A nanobody against a MarR-type helix-turn-helix protein

The surface that this nanobody covers on its target, an HTH marR-type domain-containing protein, is mostly helical, bordered by strand and loop. It mixes hydrophobic side chains with polar and acidic ones.

Target sequence: MDYRHLFRQMGIISRQAMMNMNHEASQYNLDNNLFLILIRIVEHEGLNQSQLSHMVKIDKTTLSRSLRKLEDKGFITKKVNSKNKKFKELFPTTKALHIYDRLIGFETIYIQSVMKNLTSSELFQLEAILNKIENSQ

Starting nanobody: EVQLVESGGGLVQAGGSLRLSCVASGIDVGTTFLAWYRQPPGNERDWVATIFRRGADYADSVKGRFTVSRDNAKNTLYLQMNSLEPEDTATYYCWDYLNRIWGQGTLVTVSS

Co-folded model of the target and the binder:
């Protein structure tokens, strides 16, 4: 088996998924992968910028610009942590929750479409394989 | 495991009031984003209100008439509905954005 081919195949699959998600998200002004950051903020209410930077593997300067865009567009708010005032915590707005719901709905349909030919056994095996690969990084 | 159960629906005259409850189990109501939606007969579900850690947000059609609140001790979300109109007739659902779980709904009928 050619490991190079498998690696490139995973890359193509990932890029295709991201292209479809970016296309869907663009109608909500969440292009340039802003939707990824928003999804994490919704799923992990109260993260500070340092924690989020680590989670999404985006440098703090780039993340700061993206957060400003999200705040200006009305998707998030920042609140000072009452116990450590140098940290601001990130919270989604109602606008963000409604768009999150639409994006997760679209993602679910997309996942079902691309996974429809896999058996439950194949899905469990795929998850185990991906976890092994991820843990090697 | 996560379950939302609505209650308090019924028949009410226009201008009347009604209070709906959504009892949660398997989650803390304070650790998720909860909302009320409603589905008028033959129509899609419409957003009504969302409760946050501080404050709430409302659809324009219910502002000033409906109030959402939370009792963390009872793990319950409430919707106080005042000045009810026939257009408020719907099945009301509780929604958890993070767990993506609906309740079974409770029917509210507002007669003219």
């Amino acid at each position: 088996m050619d490991y190079r081919h498998l690696f490139r195949q995973m890359g193509i699959i990932s890029r295709q998924a991201m292209m479809n998600m970016n296309h869907e998200a663009s109608q909500y002004n969440l292009d340039n992968n802003l939707f990824l950051i928003l999804i994490r903020i919704v799923e992990h209410e109260g993260l500070n910028q340092s924690q989020l930077s680590h989670m999404v593997k985006i440098d703090k300067t780039t993340l700061s610009r993206s957060l400003r865009k999200l705040e200006d567009k009305g998707f998030i708010t920042k609140k000072v942590n009452s116990k450590n005032k140098k940290f601001k915590e990130l919270f989604p707005t109602t606008k963000a929750l409604h768009i999150y719901d639409r994006l997760i709905g679209f993602e679910t349909i997309y996942i079902q479409s691309v996974m429809k030919n896999l058996t439950s056994s194949e899905l469990f095996q795929l998850e185990a394989i991906l976890n092994k690969i991820e843990n090697s990084q | 495991e996560v379950q939302l159960v609505e209650s308090g629906g019924g028949l009410v005259q226009a201008g009347g009031s009604l209070r709906l409850s959504c009892v949660a189990s398997g989650i803390d109501v304070g650790t998720t984003f909860l909302a009320w939606y409603r589905q008028p007969p033959g129509n899609e579900r419409d957003w009504v209100a969302t409760i946050f850690r501080r404050g709430a947000d409302y659809a324009d059609s219910v502002k000033g008439r409906f109030t959402v609140s939370r009792d963390n001790a009872k793990n319950t979300l409430y919707l106080q509905m005042n000045s009810l109109e026939p257009e408020d007739t719907a099945t009301y659902y509780c929604w958890d954005y993070l767990n993506r779980i609906w309740g079974q709904g409770t029917l509210v009928t507002v007669s003219s």

All structures and outcomes here are computed, and none has been confirmed by experiment. Residues are numbered sequentially along each chain, not by an antibody scheme. Each step mutates the parent, meaning the best nanobody so far.

Step 1 makes F52S in CDR2, where the phenylalanine rests against target T93, T94 and L97. Predicted target engagement improves, and the variant becomes the parent. The serine only grazes target E45, but binder R53 now lies against that residue and hydrogen-bonds to its backbone, while binder W95 gains a hydrogen bond to target D101. Removing the ring may let these other residues settle closer.

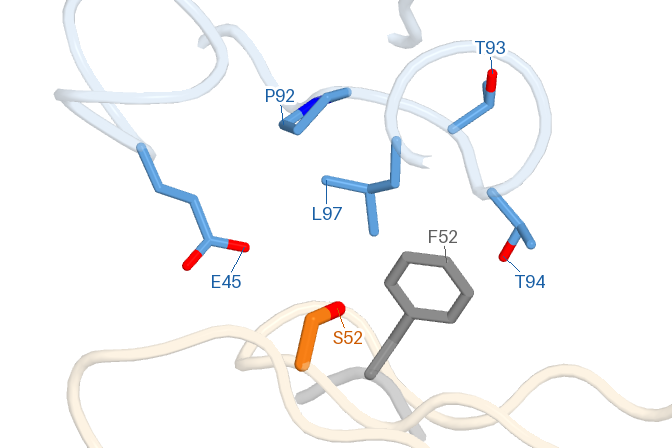
F52S beside target E45, T93, T94 and L97, with the old side chain gray, the new one orange and target residues blue. These views use one predicted model apiece and draw its polar contacts as dashes; only those that persist from model to model count as bonds in the text.

Step 2 is S52Y+R100L. The serine brushes target E45, while the arginine, in CDR3, forms a salt bridge with target D101 and touches target I104. In terms of predicted binding, the pair is a large setback from the parent. The variant cannot be placed reliably on the target. Renewed bulk at 52 or lost charge at 100 could be responsible.

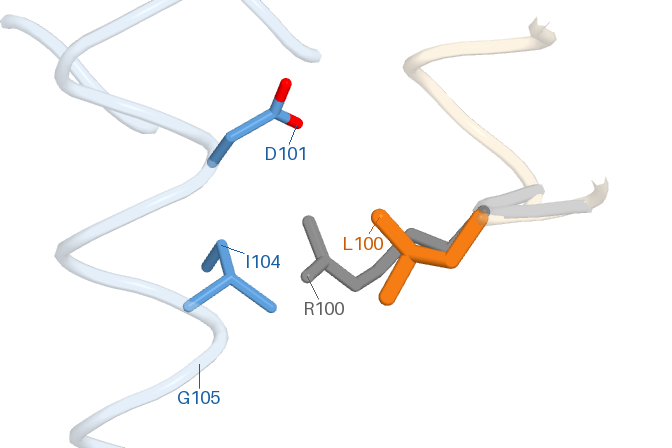
R100L laid onto the parent's pose, near target D101, I104 and G105.

Step 3 is T50S+L98I. The CDR2 threonine lightly touches target T94, L97 and H98, and the CDR3 leucine sits against target V42, E43 and Y100. Against the parent, the variant loses heavily on predicted affinity. The serine holds no steady contact, and the isoleucine misses target E43. Both mutations are conservative, which suggests that exact shape matters at one position or both.

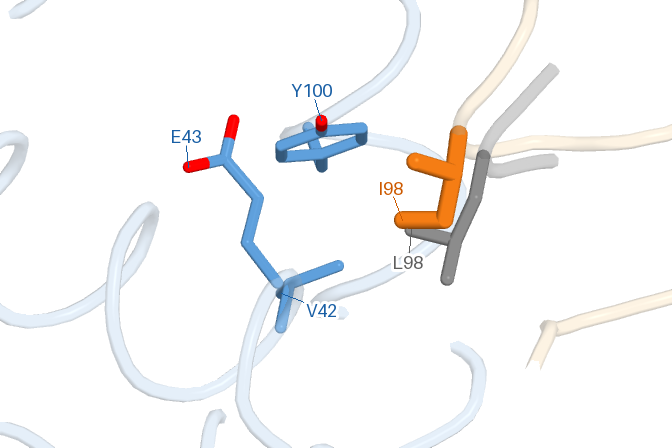
L98I beside target V42, E43 and Y100.

Step 4 makes F33Y in CDR1, where the ring lies among target V42, E45, P92 and L97. Modelled engagement is comparable to that of the parent, which is kept. Tyrosine retains these neighbours and hydrogen-bonds to the backbone of target V42, but binder W95 and Y97 lose contact with target D101. The gain and the losses may cancel.

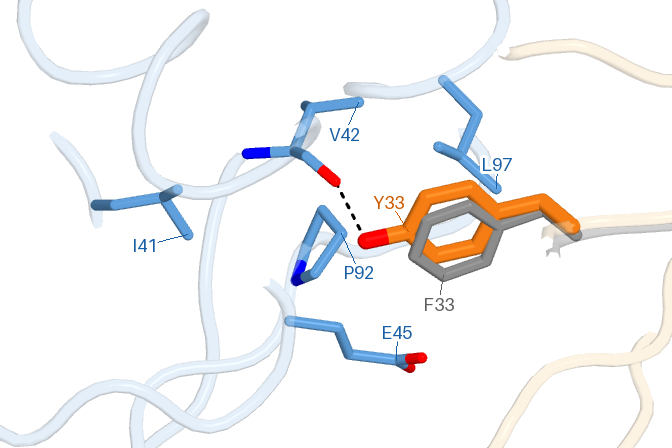
F33Y beside target V42, E45, P92 and L97.

Step 5, F33N, replaces the same ring with a small amide. For predicted binding, this is a step backward from the parent. Asparagine hydrogen-bonds to target E45 and touches target L97, but no longer reaches target V42 or P92. Binder T50 gains contact with target T94, while binder R53 leaves target E45 and binder L98 leaves target V42. A polar bond apparently cannot replace the ring's broad nonpolar contact.

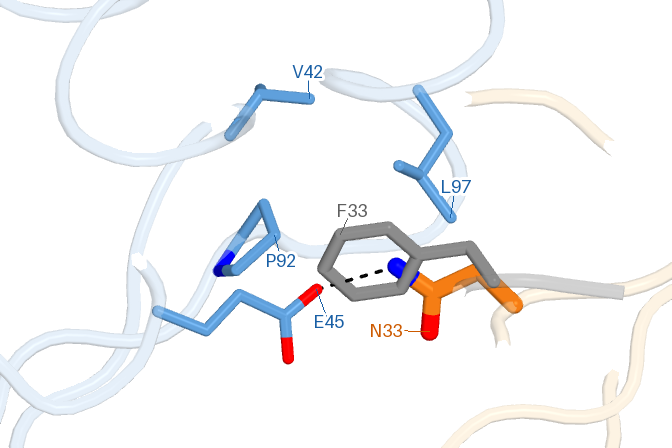
F33N beside target V42, E45, P92 and L97.

Step 6, F33I+R100Y, changes that ring together with the arginine paired with target D101. The variant loses to the parent on expected affinity. Isoleucine reaches only target E45 and L97. The new tyrosine still touches target I104, but trades the salt bridge for a hydrogen bond to the backbone of target D101. Binder S52 and R53 gain hydrogen bonds to target E45, and binder Y97 loses its packing against target H98. Reduced coverage at 33 is a plausible cause, though the lost charge may contribute.

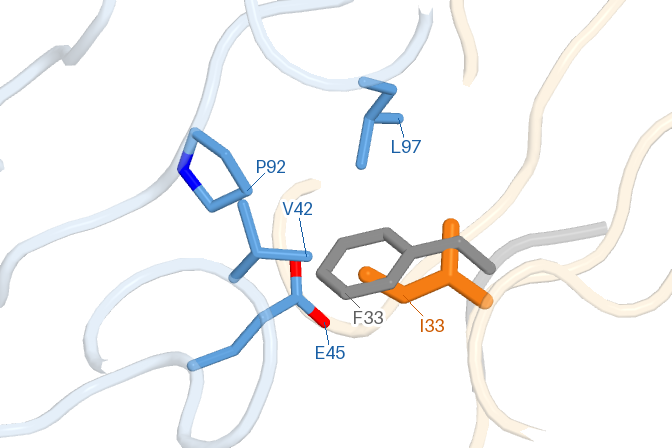
F33I beside target V42, E45, P92 and L97.

Step 7 is R54M+Y97H. The CDR2 arginine leans on target F91, and the CDR3 tyrosine lies along target L97, H98 and D101, hydrogen-bonding to the histidine. Predicted engagement is improved relative to the parent, and both mutations are carried forward. Methionine contacts target K79 as well as F91. Binder H97 stays against target L97 and D101 and hydrogen-bonds to the aspartate. Binder R53 picks up target F91 but loses its bond to the backbone of target E45. Methionine may suit an aromatic ring and a nearby lysine better than a positive side chain does, although this step alone cannot assign the credit.

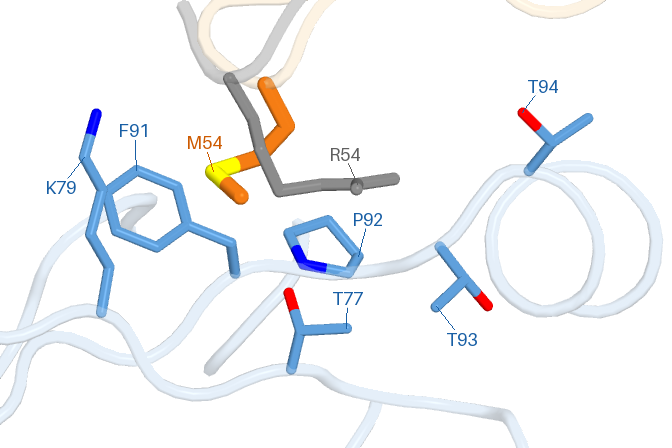
R54M beside target T77, K79 and F91.

Step 8, F33N+M54F, alters the ring beside target V42 and P92 and the methionine on target K79 and F91. In terms of computed binding, the pair falls far behind the parent. No dependable complex emerges. F33N is already unfavourable alone in step 5, and a rigid ring at 54 may add to the cost.

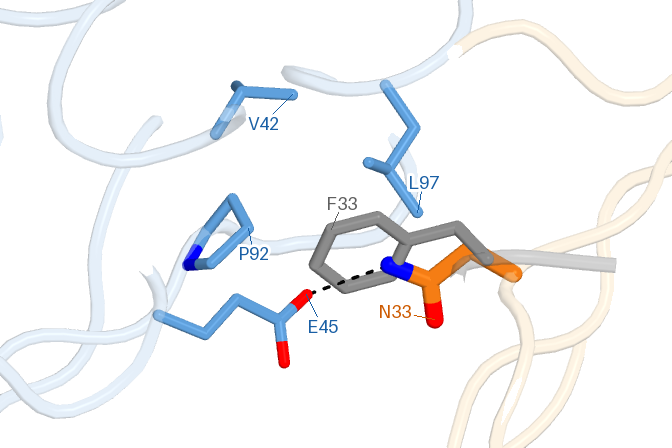
F33N with target V42, E45, P92 and L97.

Step 9 is R53Y+D57T, both in CDR2. The arginine contacts target E45 and F91, and the aspartate hydrogen-bonds to target T94. Against the parent, the variant loses by a wide margin on predicted affinity. Its position on the target is uncertain. Positive charge suits a neighbouring glutamate, and a carboxylate readily accepts a hydrogen bond from threonine, so either loss could matter.

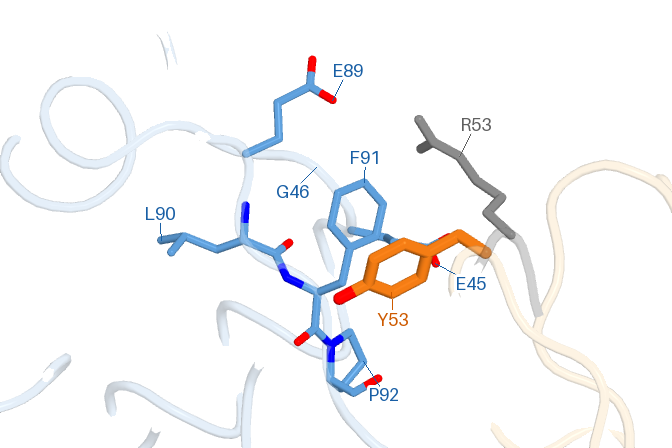
R53Y laid onto the parent's pose, near target E45, F91 and P92.

Step 10, H97Y, reverts the histidine that touches target L97 and bonds to target D101. Predicted engagement is about level with the parent's, so histidine stays. Tyrosine regains its contact and hydrogen bond with target H98. The two rings seem to offer equivalent arrangements, which points to R54M as the source of the gain in step 7.

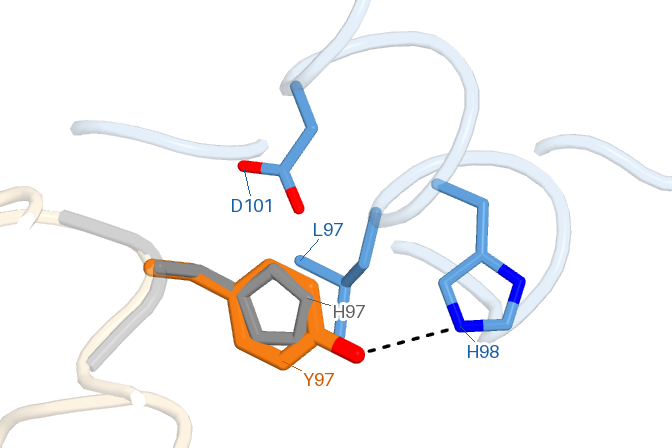
H97Y beside target L97, H98 and D101.

Step 11, H97W+L98I, changes the same histidine and the leucine against target V42, E43 and Y100. For modelled binding, this is a step backward from the parent. Tryptophan covers target L97, H98 and D101 without a hydrogen bond, and isoleucine retains only target V42. Binder W95 loses target D101, although binder R53 regains its bond to the backbone of target E45. As in step 3, isoleucine covers less than leucine, perhaps because it branches nearer the backbone, but the larger ring may share the blame.

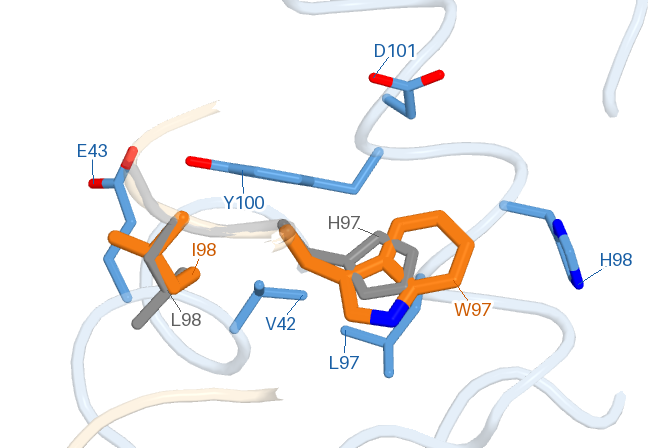
H97W+L98I beside target V42, E43, L97, H98, Y100 and D101.

Step 12, H97N+L98R, puts an amide and a charged side chain at those same contacts. The variant loses heavily to the parent on expected affinity. There is no trustworthy geometry to inspect, but giving up both a ring and a leucine probably strips CDR3 of useful packing surface.

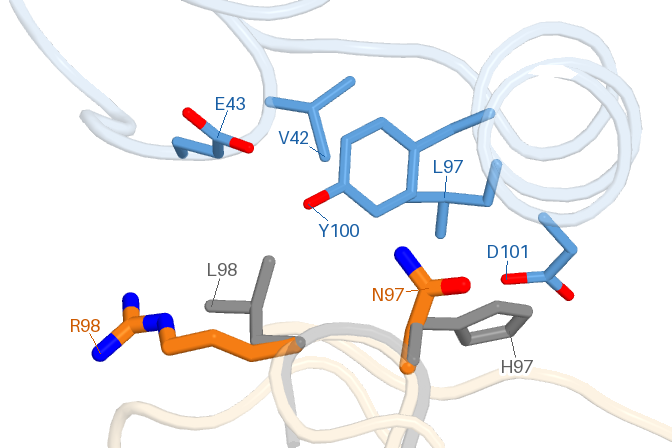
H97N+L98R laid onto the parent's pose, near target V42, E43, L97, Y100 and D101.

Step 13 makes R100Q. In this parent, the arginine touches target I104 and hydrogen-bonds to the backbone of target D101. Computed engagement is comparable, and the parent stands. Glutamine also touches target I104 and bonds to target D101, suggesting that a long polar side chain can serve here without a charge.

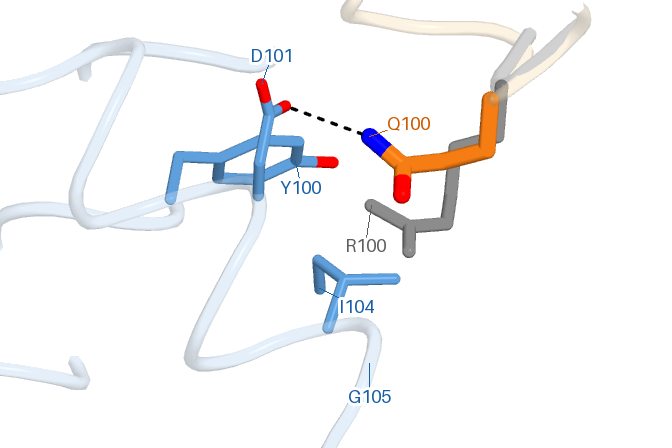
R100Q beside target Y100, D101, I104 and G105.

Step 14, F33W, enlarges the ring lying among target V42, E45, P92 and L97. In terms of predicted binding, it is a large step backward from the parent. No convincing binding mode is found. Since tyrosine is tolerated, the wider indole may simply be the wrong shape for the site.

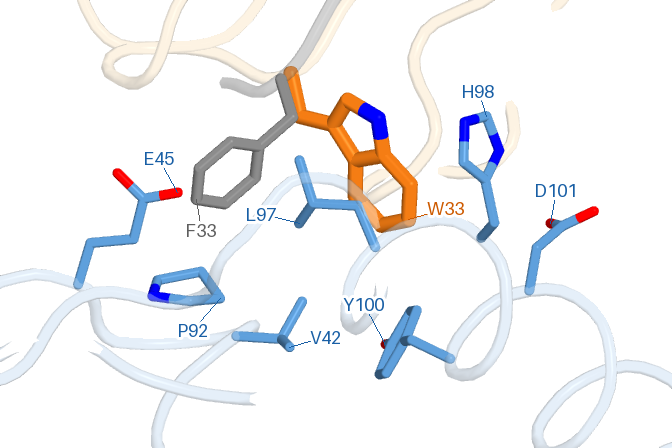
F33W beside target V42, E45, P92 and L97.

Step 15, F33L+D57A, replaces that ring and the aspartate bonded to target T94. Against the parent, the variant loses badly on modelled affinity. Its contacts cannot be assigned with confidence. Leucine lacks the flat aromatic face and alanine's side chain cannot hydrogen-bond, so either mutation could account for the result.

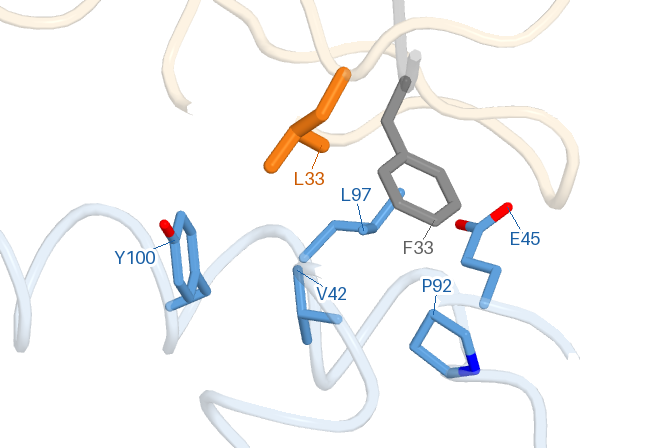
F33L beside target V42, E45, P92 and L97.

Step 16 is S52V+H97Y. The serine skims target E45, and the histidine contacts target L97 and D101. Predicted engagement improves, and this variant becomes the parent. Valine lightly touches target P92, T93, T94 and L97, and tyrosine again bonds to target H98. Binder T50 closes on target T94, while binder R100 loses its bond to the backbone of target D101. Because H97Y alone is neutral in step 10, the gain probably comes from valine, which may fill space that serine leaves empty without the crowding of a ring.

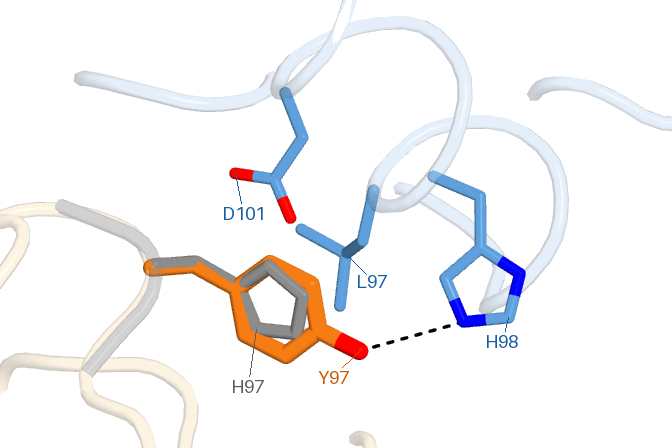
H97Y with target L97, H98 and D101.

Step 17, V52F+Y97D, changes that lightly touching valine and the tyrosine along target L97, H98 and D101. For computed binding, the pair is a major setback from the parent. No reliable placement results. Phenylalanine restores the bulk removed in step 1, and the new aspartate may be repelled by target D101.

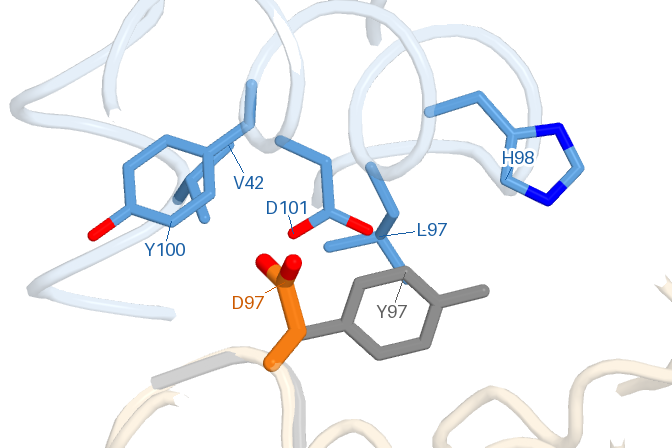
Y97D laid onto the parent's pose, near target L97, H98 and D101.

Step 18, Y97N+L98R, replaces the same tyrosine and the leucine on target V42, E43 and Y100. Against the parent, the variant loses heavily on predicted affinity. As in step 12, the complex is left unresolved, plausibly because these polar replacements cannot reproduce the packing of a ring and a leucine.

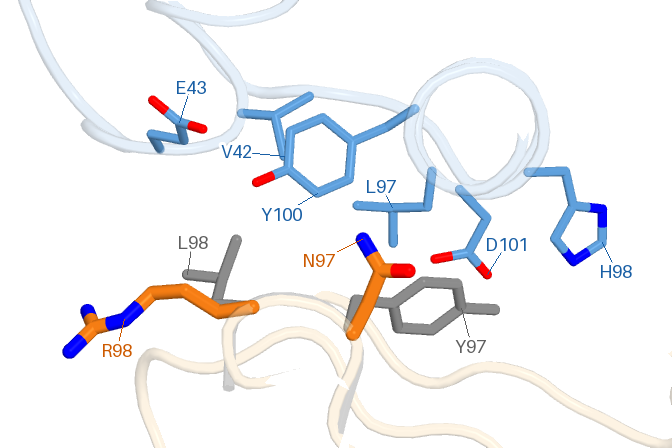
Y97N+L98R laid onto the parent's pose, near target V42, E43, L97, H98, Y100 and D101.

The best design overall comes from step 16 and differs from the start by F52V+R54M, position 97 having returned to tyrosine. Its predicted binding is far better than the starting nanobody's, and its interface is modelled with confidence.

Final nanobody: EVQLVESGGGLVQAGGSLRLSCVASGIDVGTTFLAWYRQPPGNERDWVATIVRMGADYADSVKGRFTVSRDNAKNTLYLQMNSLEPEDTATYYCWDYLNRIWGQGTLVTVSS

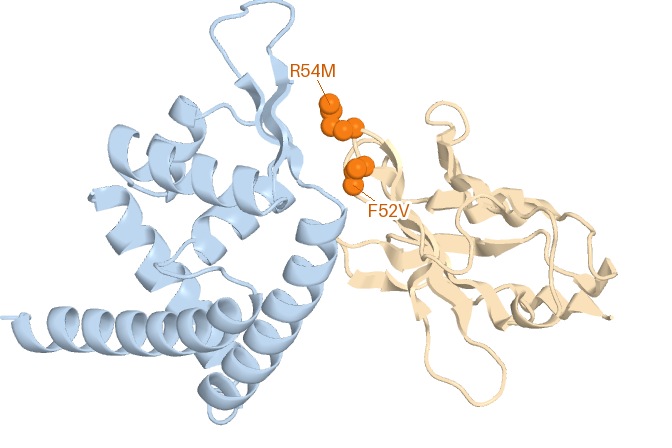
The whole final complex, with the target pale blue, the binder pale orange and the side chains that differ from the start as orange spheres.

The predictions favor an interface built around phenylalanine or tyrosine at binder position 33, covering target V42, E45, P92 and L97. In CDR3 they favor a hydrogen-bonding ring, tyrosine or histidine, at 97, leucine at 98 against target V42, E43 and Y100, and arginine or glutamine at 100 beside target D101 and I104. In CDR2 they favor a compact valine at 52 and methionine at 54, next to target K79. The best design also keeps binder R53 in a salt bridge with target E45, binder T50 and D57 on target T94, binder W47 on target T94 and H98, and binder W95 on target D101.

The clearest things to avoid in the binder are asparagine or tryptophan at 33 and an aromatic ring at 52. Aliphatic residues at 33, asparagine, aspartate or tryptophan at 97, leucine or tyrosine at 100, phenylalanine at 54 and the replacements tried at 50, 53, 57 and 98 also fare poorly in the predictions, but they appear only in pairs, so their individual costs remain uncertain.